Engineer: The target is the DUF1566 domain-containing protein from Parvibium lacunae.

Target sequence: MKSNKAQFLKENLREGEVYAGIILGNEEPDYHLFLLPGEHTDIQWQSAMDWAKSIGGNLPTQREQSLLFANRKDEFKGSWYWSCETLAKDSSYAWVQGFRSGGQNCCRKNSYGHARAVRRLLVIE

Starting binder: MVKIRIEKESEGILLVYVKSKKRTGEYIAVEDDEGALAVYDENGDPVLLVRNEKDLRKFLEEAFA

Modelled complex:
């Protein structure tokens, strides 16, 4: 009998993607997270947001970046990467995560940094 | 190989010098009442918010690597 994980990945993992695990919802559905192929190393926040959507994904949330750090740190350079989240008290900043330390900080959106994109697949049943 | 020197200029104001093989940076970090740092570049433009000096050092090591 084949493993449930192996069958799931066969059916759902697209070429070049890396499976990152499950994000648990709080009164929202749980979902699978996939890391898309491709990256930028020198891109401003809005351009990174637009690029991620152009390849069929999004920039990760802070929670998703934490999961990526825990499960797939070796897929990132040891630098900081944009998230899709802005700072509530000052939207000229967006949250970032350093993939060497796992630390999360706020950078001005006009800074140049790294970006990778993710996609989400709802867990059904 | 990222070298960071942080000097207290006055109460609540830090001078930040960072150097790597590829580049250098000079910043001013201003502390708030809770110890968080707002970081400004040489032009006086804000660039970064960090929780404390320890996190500032970690961020700079990653940014200048």
């Amino acid at each position: 009998m084949k493993s449930n994980k192996a069958q799931f990945l066969k059916e759902n993992l697209r070429e070049g993607e890396v499976y990152a695990g499950i994000i648990l919802g709080n009164e929202e559905p749980d979902y699978h997270l996939f890391l898309l192929p491709g990256e930028h190393t020198d891109i401003q926040w809005q351009s990174a947001m637009d690029w991620a959507k152009s390849i069929g994904g999004n920039l990760p949330t802070q929670r998703e970046q934490s999961l990526l750090f825990a499960n797939r740190k070796d897929e990132f350079k040891g630098s900081w990467y944009w998230s899709c989240e802005t700072l509530a008290k000052d939207s000229s900043y967006a949250w970032v995560q350093g993939f060497r330390s796992g630390g999360q900080n706020c950078c001005r959106k006009n800074s140049y940094g790294h970006a990778r994109a993710v996609r989400r697949l709802l867990v059904i049943e | 190989m990222v070298k960071i020197r942080i000097e207290k200029e006055s109460e609540g104001i830090l001078l930040v010098y960072v150097k790597s093989k590829k580049r250098t940076g000079e910043y001013i970090a201003v502390e708030d009442d809770e110890g968080a740092l707002a970081v400004y570049d040489e032009n006086g433009d804000p660039v970064l918010l960090v929780r404390n000096e320890k996190d500032l050092r970690k961020f700079l090591e990653e940014a200048f690597a």

All structures and binding outcomes here are predictions from modelling, not measurements.

Is the V47H variant worth pursuing for binding?

Analyst: No, it is predicted to bind far worse. The binder's Val47, on strand 5, makes a backbone-to-backbone hydrogen bond with target Arg108. With histidine, no reliable bound arrangement emerges. Valine favors strands, so it may help hold that backbone in place.

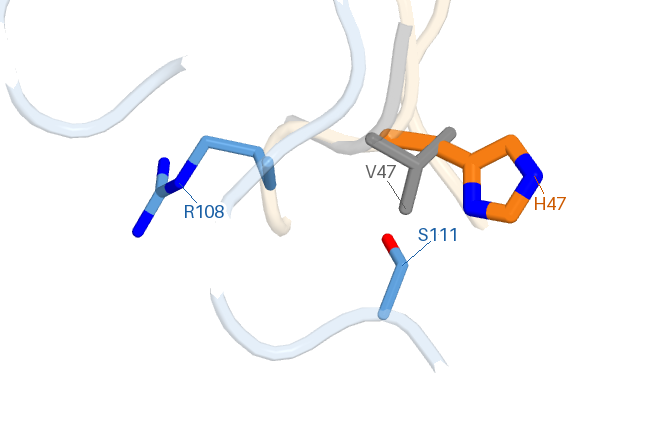
V47H is overlaid on the earlier pose, with the old side chain gray, the new one orange, and target Arg108 and Ser111 blue. Here and below, any dashes link polar atoms that lie close in one sampled model; the text goes by what most predictions agree on, which may be fewer bonds.

Engineer: Can L48F out-bind the starting design?

Analyst: Yes, it is predicted to, and it becomes the template for further replacements. On binder strand 5, Leu48 only grazes target Tyr93, Asn105, Cys106 and Cys107, whereas phenylalanine rests against Cys107, probably helped by its broad ring. Binder Lys58 and Phe59 gain contact with target Ser101 and Asn105 respectively, while binder Pro46 leaves target Arg108.

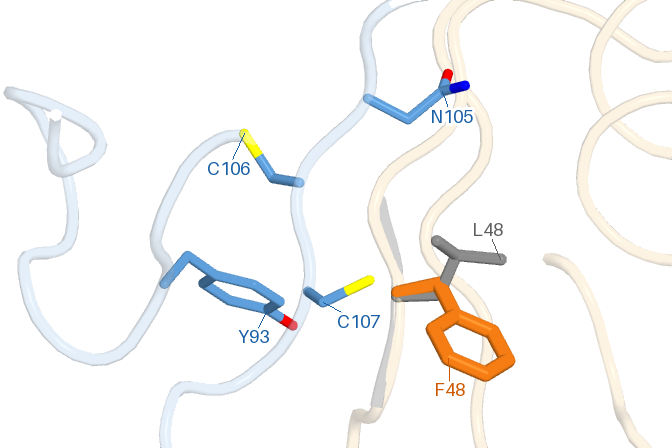
L48F is shown with target Tyr93, Asn105, Cys106 and Cys107.

Engineer: What is the expected affinity change for F59M+E61Q?

Analyst: A large decrease. On the binder's helix, Phe59 lies against target Trp80, Asn105 and Cys107, while Glu61 hardly reaches target Arg100. The variant has no convincing docked position. Losing the ring is a plausible cause, but the replacements cannot be judged separately.

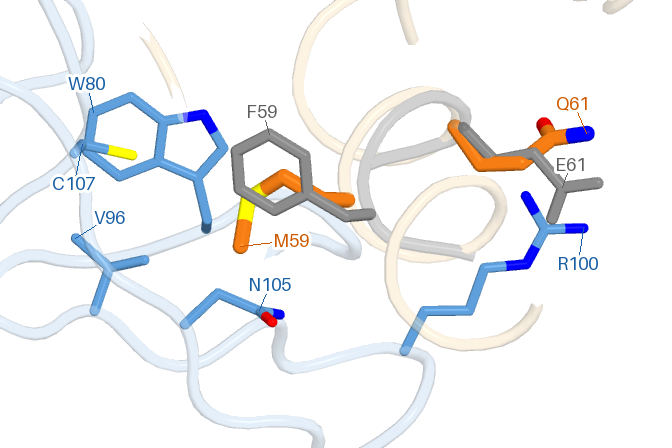
F59M+E61Q is overlaid on the earlier pose beside target Trp80, Arg100, Asn105 and Cys107.

Engineer: Is S10A+L49I worth pursuing?

Analyst: Yes, modelled binding improves, and both replacements carry forward. Binder position 10, on strand 1, has no lasting target contact either way. On strand 5, Ile49 keeps leucine's packing against target Tyr93 and backbone hydrogen bond with Cys106, but loses the Cys106 packing. Salt bridges appear from binder Asp32 and Glu61 to target Lys89 and Arg100 respectively. The benefit may be indirect, and neither replacement earns sole credit.

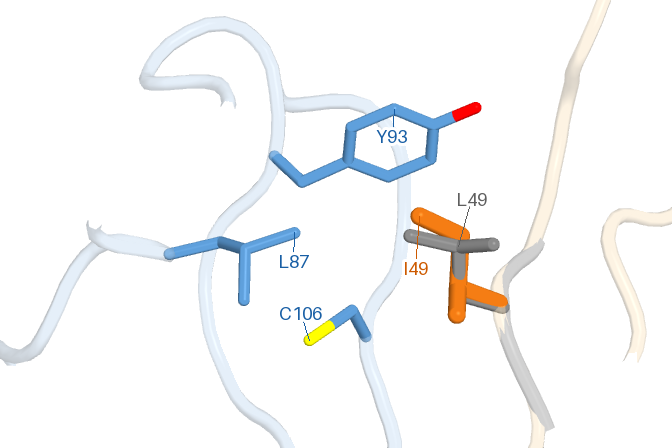
L49I is shown with target Leu87, Tyr93 and Cys106.

Engineer: Can F48I+A65F out-bind the template?

Analyst: No, it is predicted to fall far short. Binder Ile48 gives up the ring's contact with target Cys107 and merely brushes Tyr93 and Cys106. Binder Arg51 also loses its backbone hydrogen bond to target Asn105. The binder's last residue, 65, skims target Gly78 and Ser79 in both forms, so position 48 is the likelier cause, though unproven.

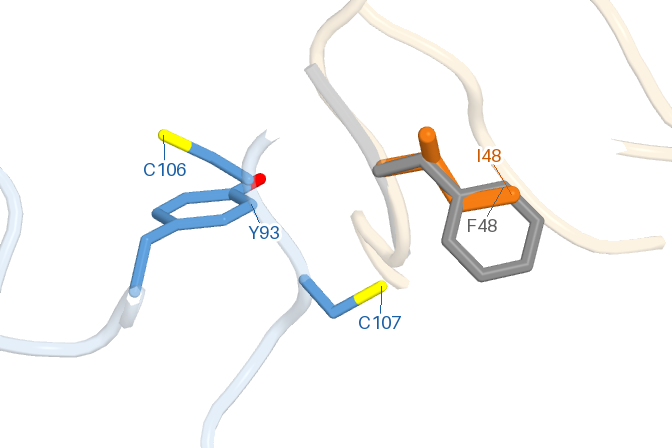
F48I is shown with target Tyr93, Cys106 and Cys107.

Engineer: How is affinity expected to change with R51K+E62D?

Analyst: It drops sharply. In a binder loop, Lys51 loses arginine's backbone hydrogen bond to target Asn105. On the helix, Glu62 nestles against target Ser79, Gly98 and Arg100, hydrogen bonding to the Arg100 and Ser101 backbones and the Ser101 side chain. The shorter aspartate loses the Arg100 packing and Ser101 backbone bond, and binder Glu61 loses its salt bridge. This round alone cannot divide the blame.

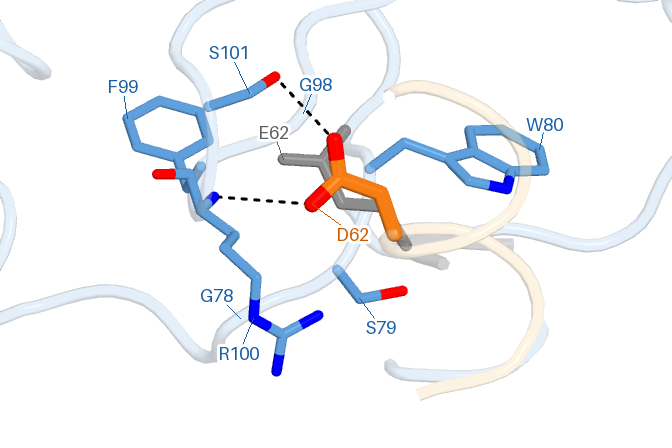
E62D is shown with target Ser79, Gly98, Arg100 and Ser101.

Engineer: Is I49V worth taking further?

Analyst: No, its computed binding is much weaker. Binder Val49 retains the packing with target Tyr93 and the backbone bond with Cys106, so local contacts don't explain the drop. Elsewhere, binder Arg51 loses its bond to target Asn105, and binder Lys58 leaves target Ser101, suggesting that the smaller side chain alters how the binder sits.

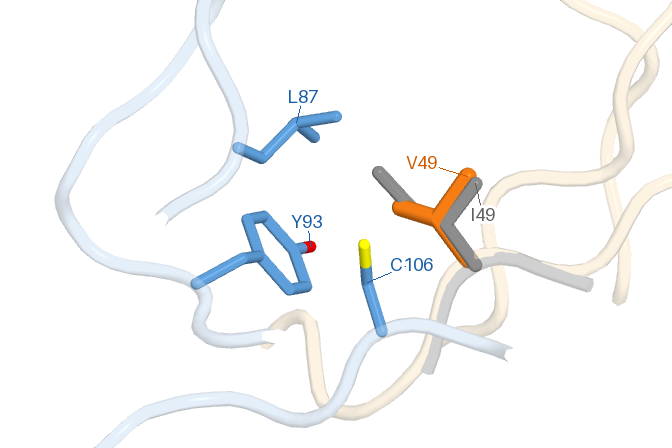
I49V is shown with target Leu87, Tyr93 and Cys106.

Engineer: Can A65Q bind more tightly than the template?

Analyst: No, the prediction is roughly a tie, so Ala65 stays. Glutamine at the binder's tip settles against target Gly78, which alanine scarcely reaches, but binder Glu61 loses its salt bridge to target Arg100. The changes may offset each other.

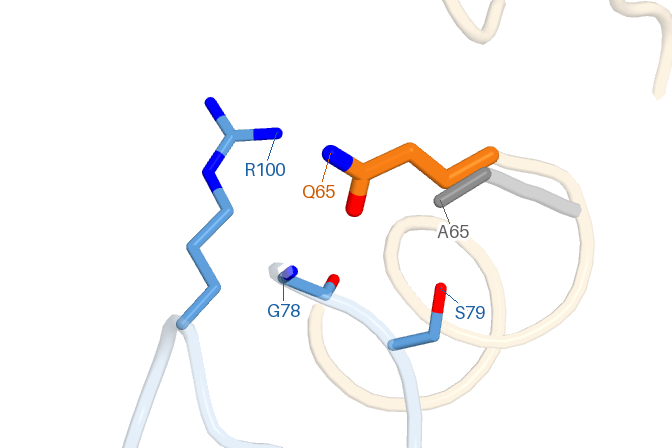
A65Q is shown with target Gly78, Ser79 and Arg100.

Engineer: What affinity change is expected for K58D?

Analyst: An increase, making this the template. On the binder's helix, Lys58 leans against target Ser101. Aspartate keeps that contact and adds a salt bridge and a backbone hydrogen bond with target Arg100, which binder Glu61 now also lies against. Removing a positive charge beside that arginine probably helps, whatever the new bonds contribute.

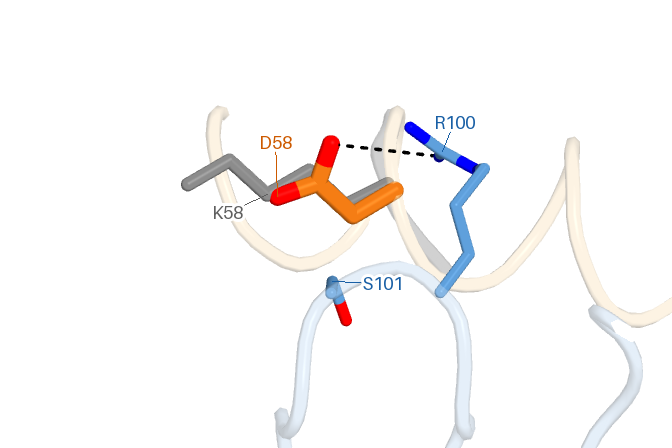
K58D is shown with target Arg100 and Ser101.

Engineer: Is F59W+E62I worth pursuing for binding?

Analyst: No, predicted binding is far poorer, with no dependable placement on the target. Tryptophan may crowd the spot where binder Phe59 meets target Trp80, Asn105 and Cys107. Isoleucine cannot supply the side-chain hydrogen bonds that binder Glu62 makes to target Arg100 and Ser101. Either could be responsible.

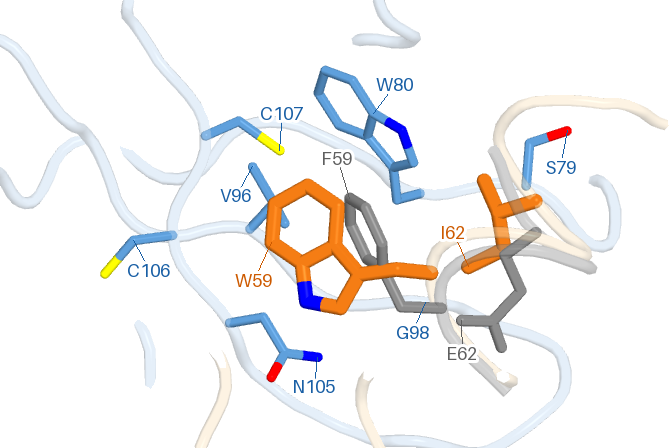
F59W+E62I is overlaid on the earlier pose near target Ser79, Trp80, Gly98 and Cys107.

Engineer: Can E62M out-bind the template?

Analyst: No, it falls short in the prediction. Binder Met62 extends its packing to target Gly78 and Trp80 but forfeits glutamate's hydrogen bonds to Arg100 and Ser101. Binder Asp58 trades packing for a hydrogen bond at target Ser101, while target Asn105 gains a hydrogen bond with binder Asp55 and loses contact with binder Phe59. Broader packing apparently cannot repay glutamate's lost bonds.

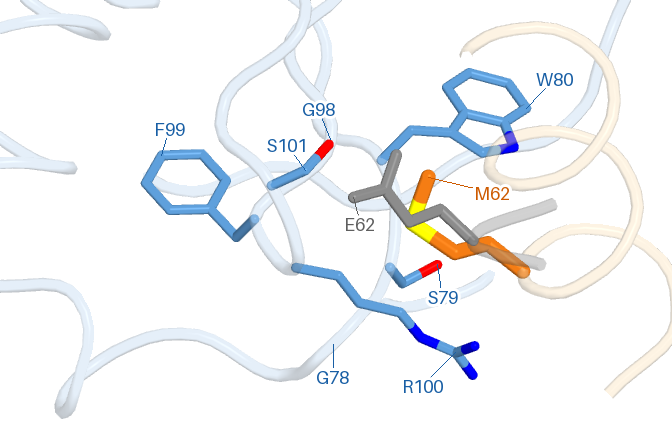
E62M is shown with target Gly78, Trp80, Arg100 and Ser101.

Engineer: What is the expected affinity change for D58L?

Analyst: None to speak of, so Asp58 stays. Binder Leu58 still touches target Ser101 but loses the salt bridge and backbone bond with Arg100, and binder Glu61 stops packing against that arginine. This suggests that the earlier gain owes more to removing lysine than to forming the bridge.

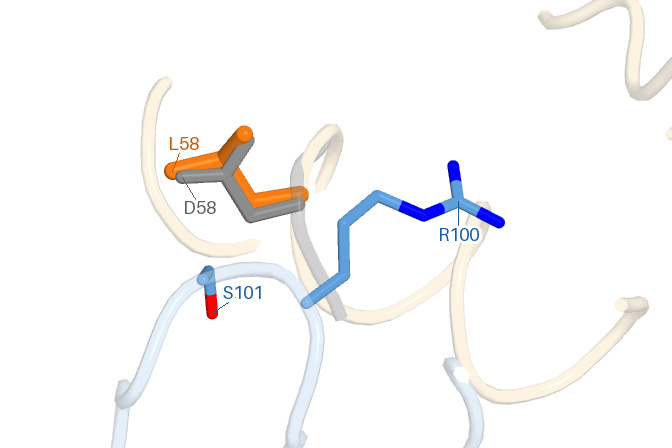
D58L is shown with target Arg100 and Ser101.

Engineer: Is E62D worth pursuing on its own?

Analyst: No, it is modelled to bind far worse. Binder Asp62 gains a backbone hydrogen bond to target Ser79, yet again loses the packing against Arg100 and the bond to Ser101's backbone. The charge is unchanged, so glutamate's extra reach appears to matter.

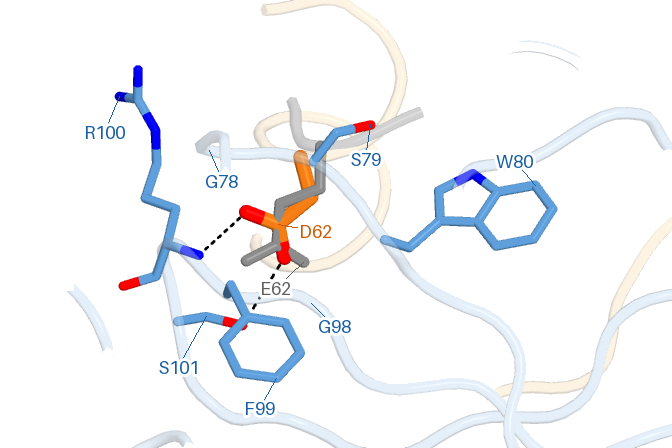
E62D is shown with target Ser79, Gly98, Arg100 and Ser101.

Engineer: Can D32Q+F59Y beat the template?

Analyst: No, predicted binding falls steeply, and no trustworthy complex emerges. In this template, Asp32 on binder strand 3 only grazes target Lys89, while binder Phe59 sits against target Trp80, Asn105 and Cys107. Tyrosine's added hydroxyl may not fit there, though its effect is not isolated.

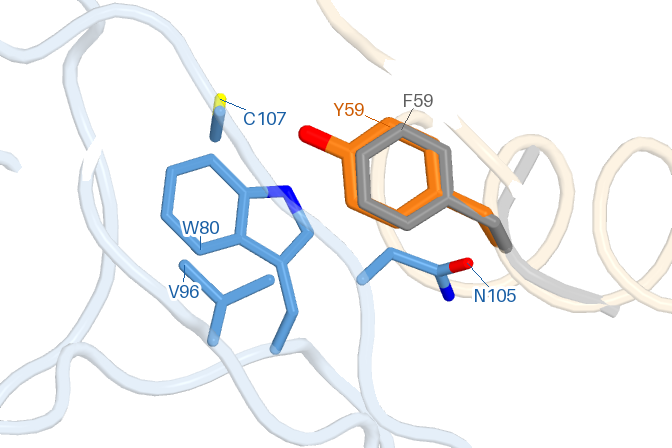
F59Y is shown with target Trp80, Val96, Asn105 and Cys107.

Engineer: How is affinity expected to change with F48Y?

Analyst: Hardly at all, and the template keeps Phe48. Either ring at this binder position rests against target Cys107, so the hydroxyl seems tolerated without adding anything useful.

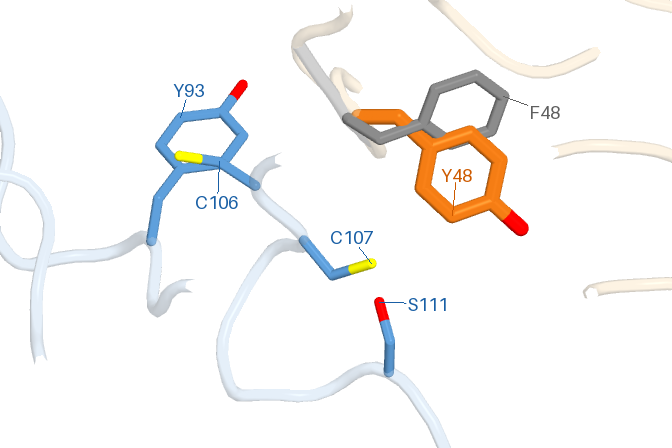
F48Y is shown with target Tyr93, Cys106, Cys107 and Ser111.

Engineer: Is E62Q worth taking further?

Analyst: No, computed binding is far weaker. Binder Gln62 adds contact with target Gly78 and bonds to the Phe99 and Arg100 backbones, but loses glutamate's bonds to Ser101. Binder Asp58 loses its salt bridge and Ser101 contact, and binder Glu61 its Arg100 packing. Glutamine matches glutamate's length, so this target loop probably prefers a charged carboxylate.

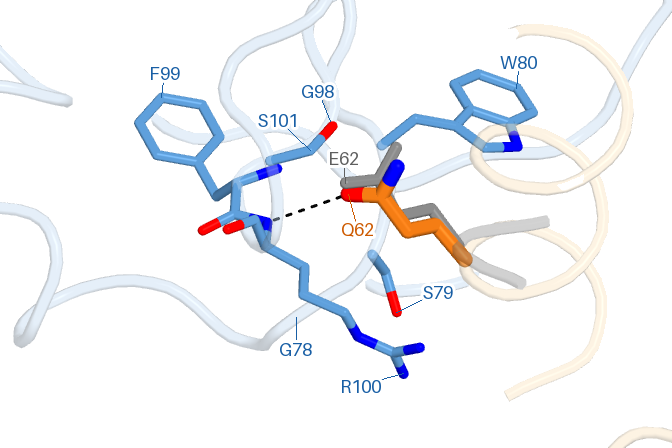
E62Q is shown with target Gly78, Phe99, Arg100 and Ser101.

Engineer: Can F59H out-bind the template?

Analyst: Yes, it is predicted to, and it becomes the template. Binder His59 stays against target Trp80 while giving up Asn105 and Cys107, and binder Pro46 regains contact with target Arg108. A smaller, more polar ring may let the binder settle better, although the contacts alone don't establish why.

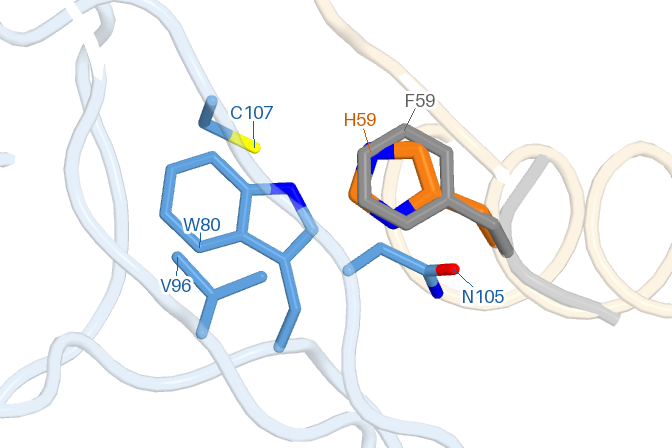
F59H is shown with target Trp80, Val96, Asn105 and Cys107.

Engineer: Which design is best overall?

Analyst: The one carrying S10A+L48F+L49I+K58D+F59H. It is predicted to bind far better than the start, with a confidently modelled interface.

Final binder: MVKIRIEKEAEGILLVYVKSKKRTGEYIAVEDDEGALAVYDENGDPVFIVRNEKDLRDHLEEAFA

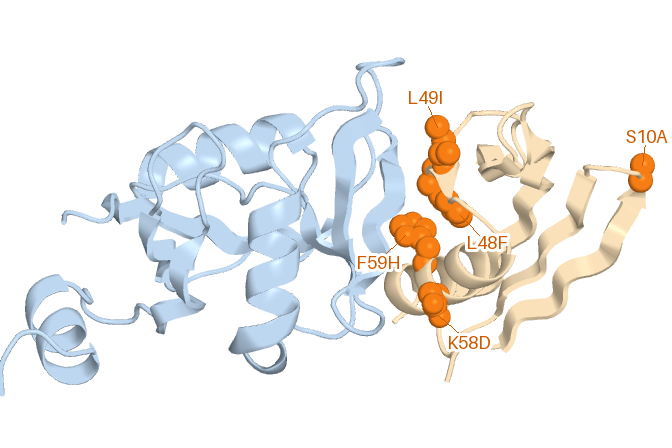
The whole final complex shows the target in pale blue and the binder in pale orange, with side chains changed from the start as orange spheres.

Engineer: What does this target want from a binder?

Analyst: The predictions favor a paired strand supported by a helix. Binder Val47 and Ile49 bond backbone to backbone with target Arg108 and Cys106. Binder Pro46, Phe48, Ile49 and Val50 lie against target Arg108, Cys107, Tyr93 and Asn105 respectively. The preferred side chains are valine at 47, phenylalanine or tyrosine at 48, and isoleucine at 49.

On the binder's helix, they favor a compact ring at 59 against target Trp80, ideally histidine, and aspartate or leucine over lysine at 58. Glutamate at 62 appears to supply both the reach and the charge for target Arg100 and Ser101. Binder Glu61 and loop residue Glu34 add salt bridges to target Arg100 and Lys89.

The predictions argue against histidine at binder position 47, valine at 49, and aspartate, glutamine or methionine at 62. Isoleucine at 48 or 62 and methionine, tryptophan or tyrosine at 59 also look unfavorable, though each appears only alongside another replacement.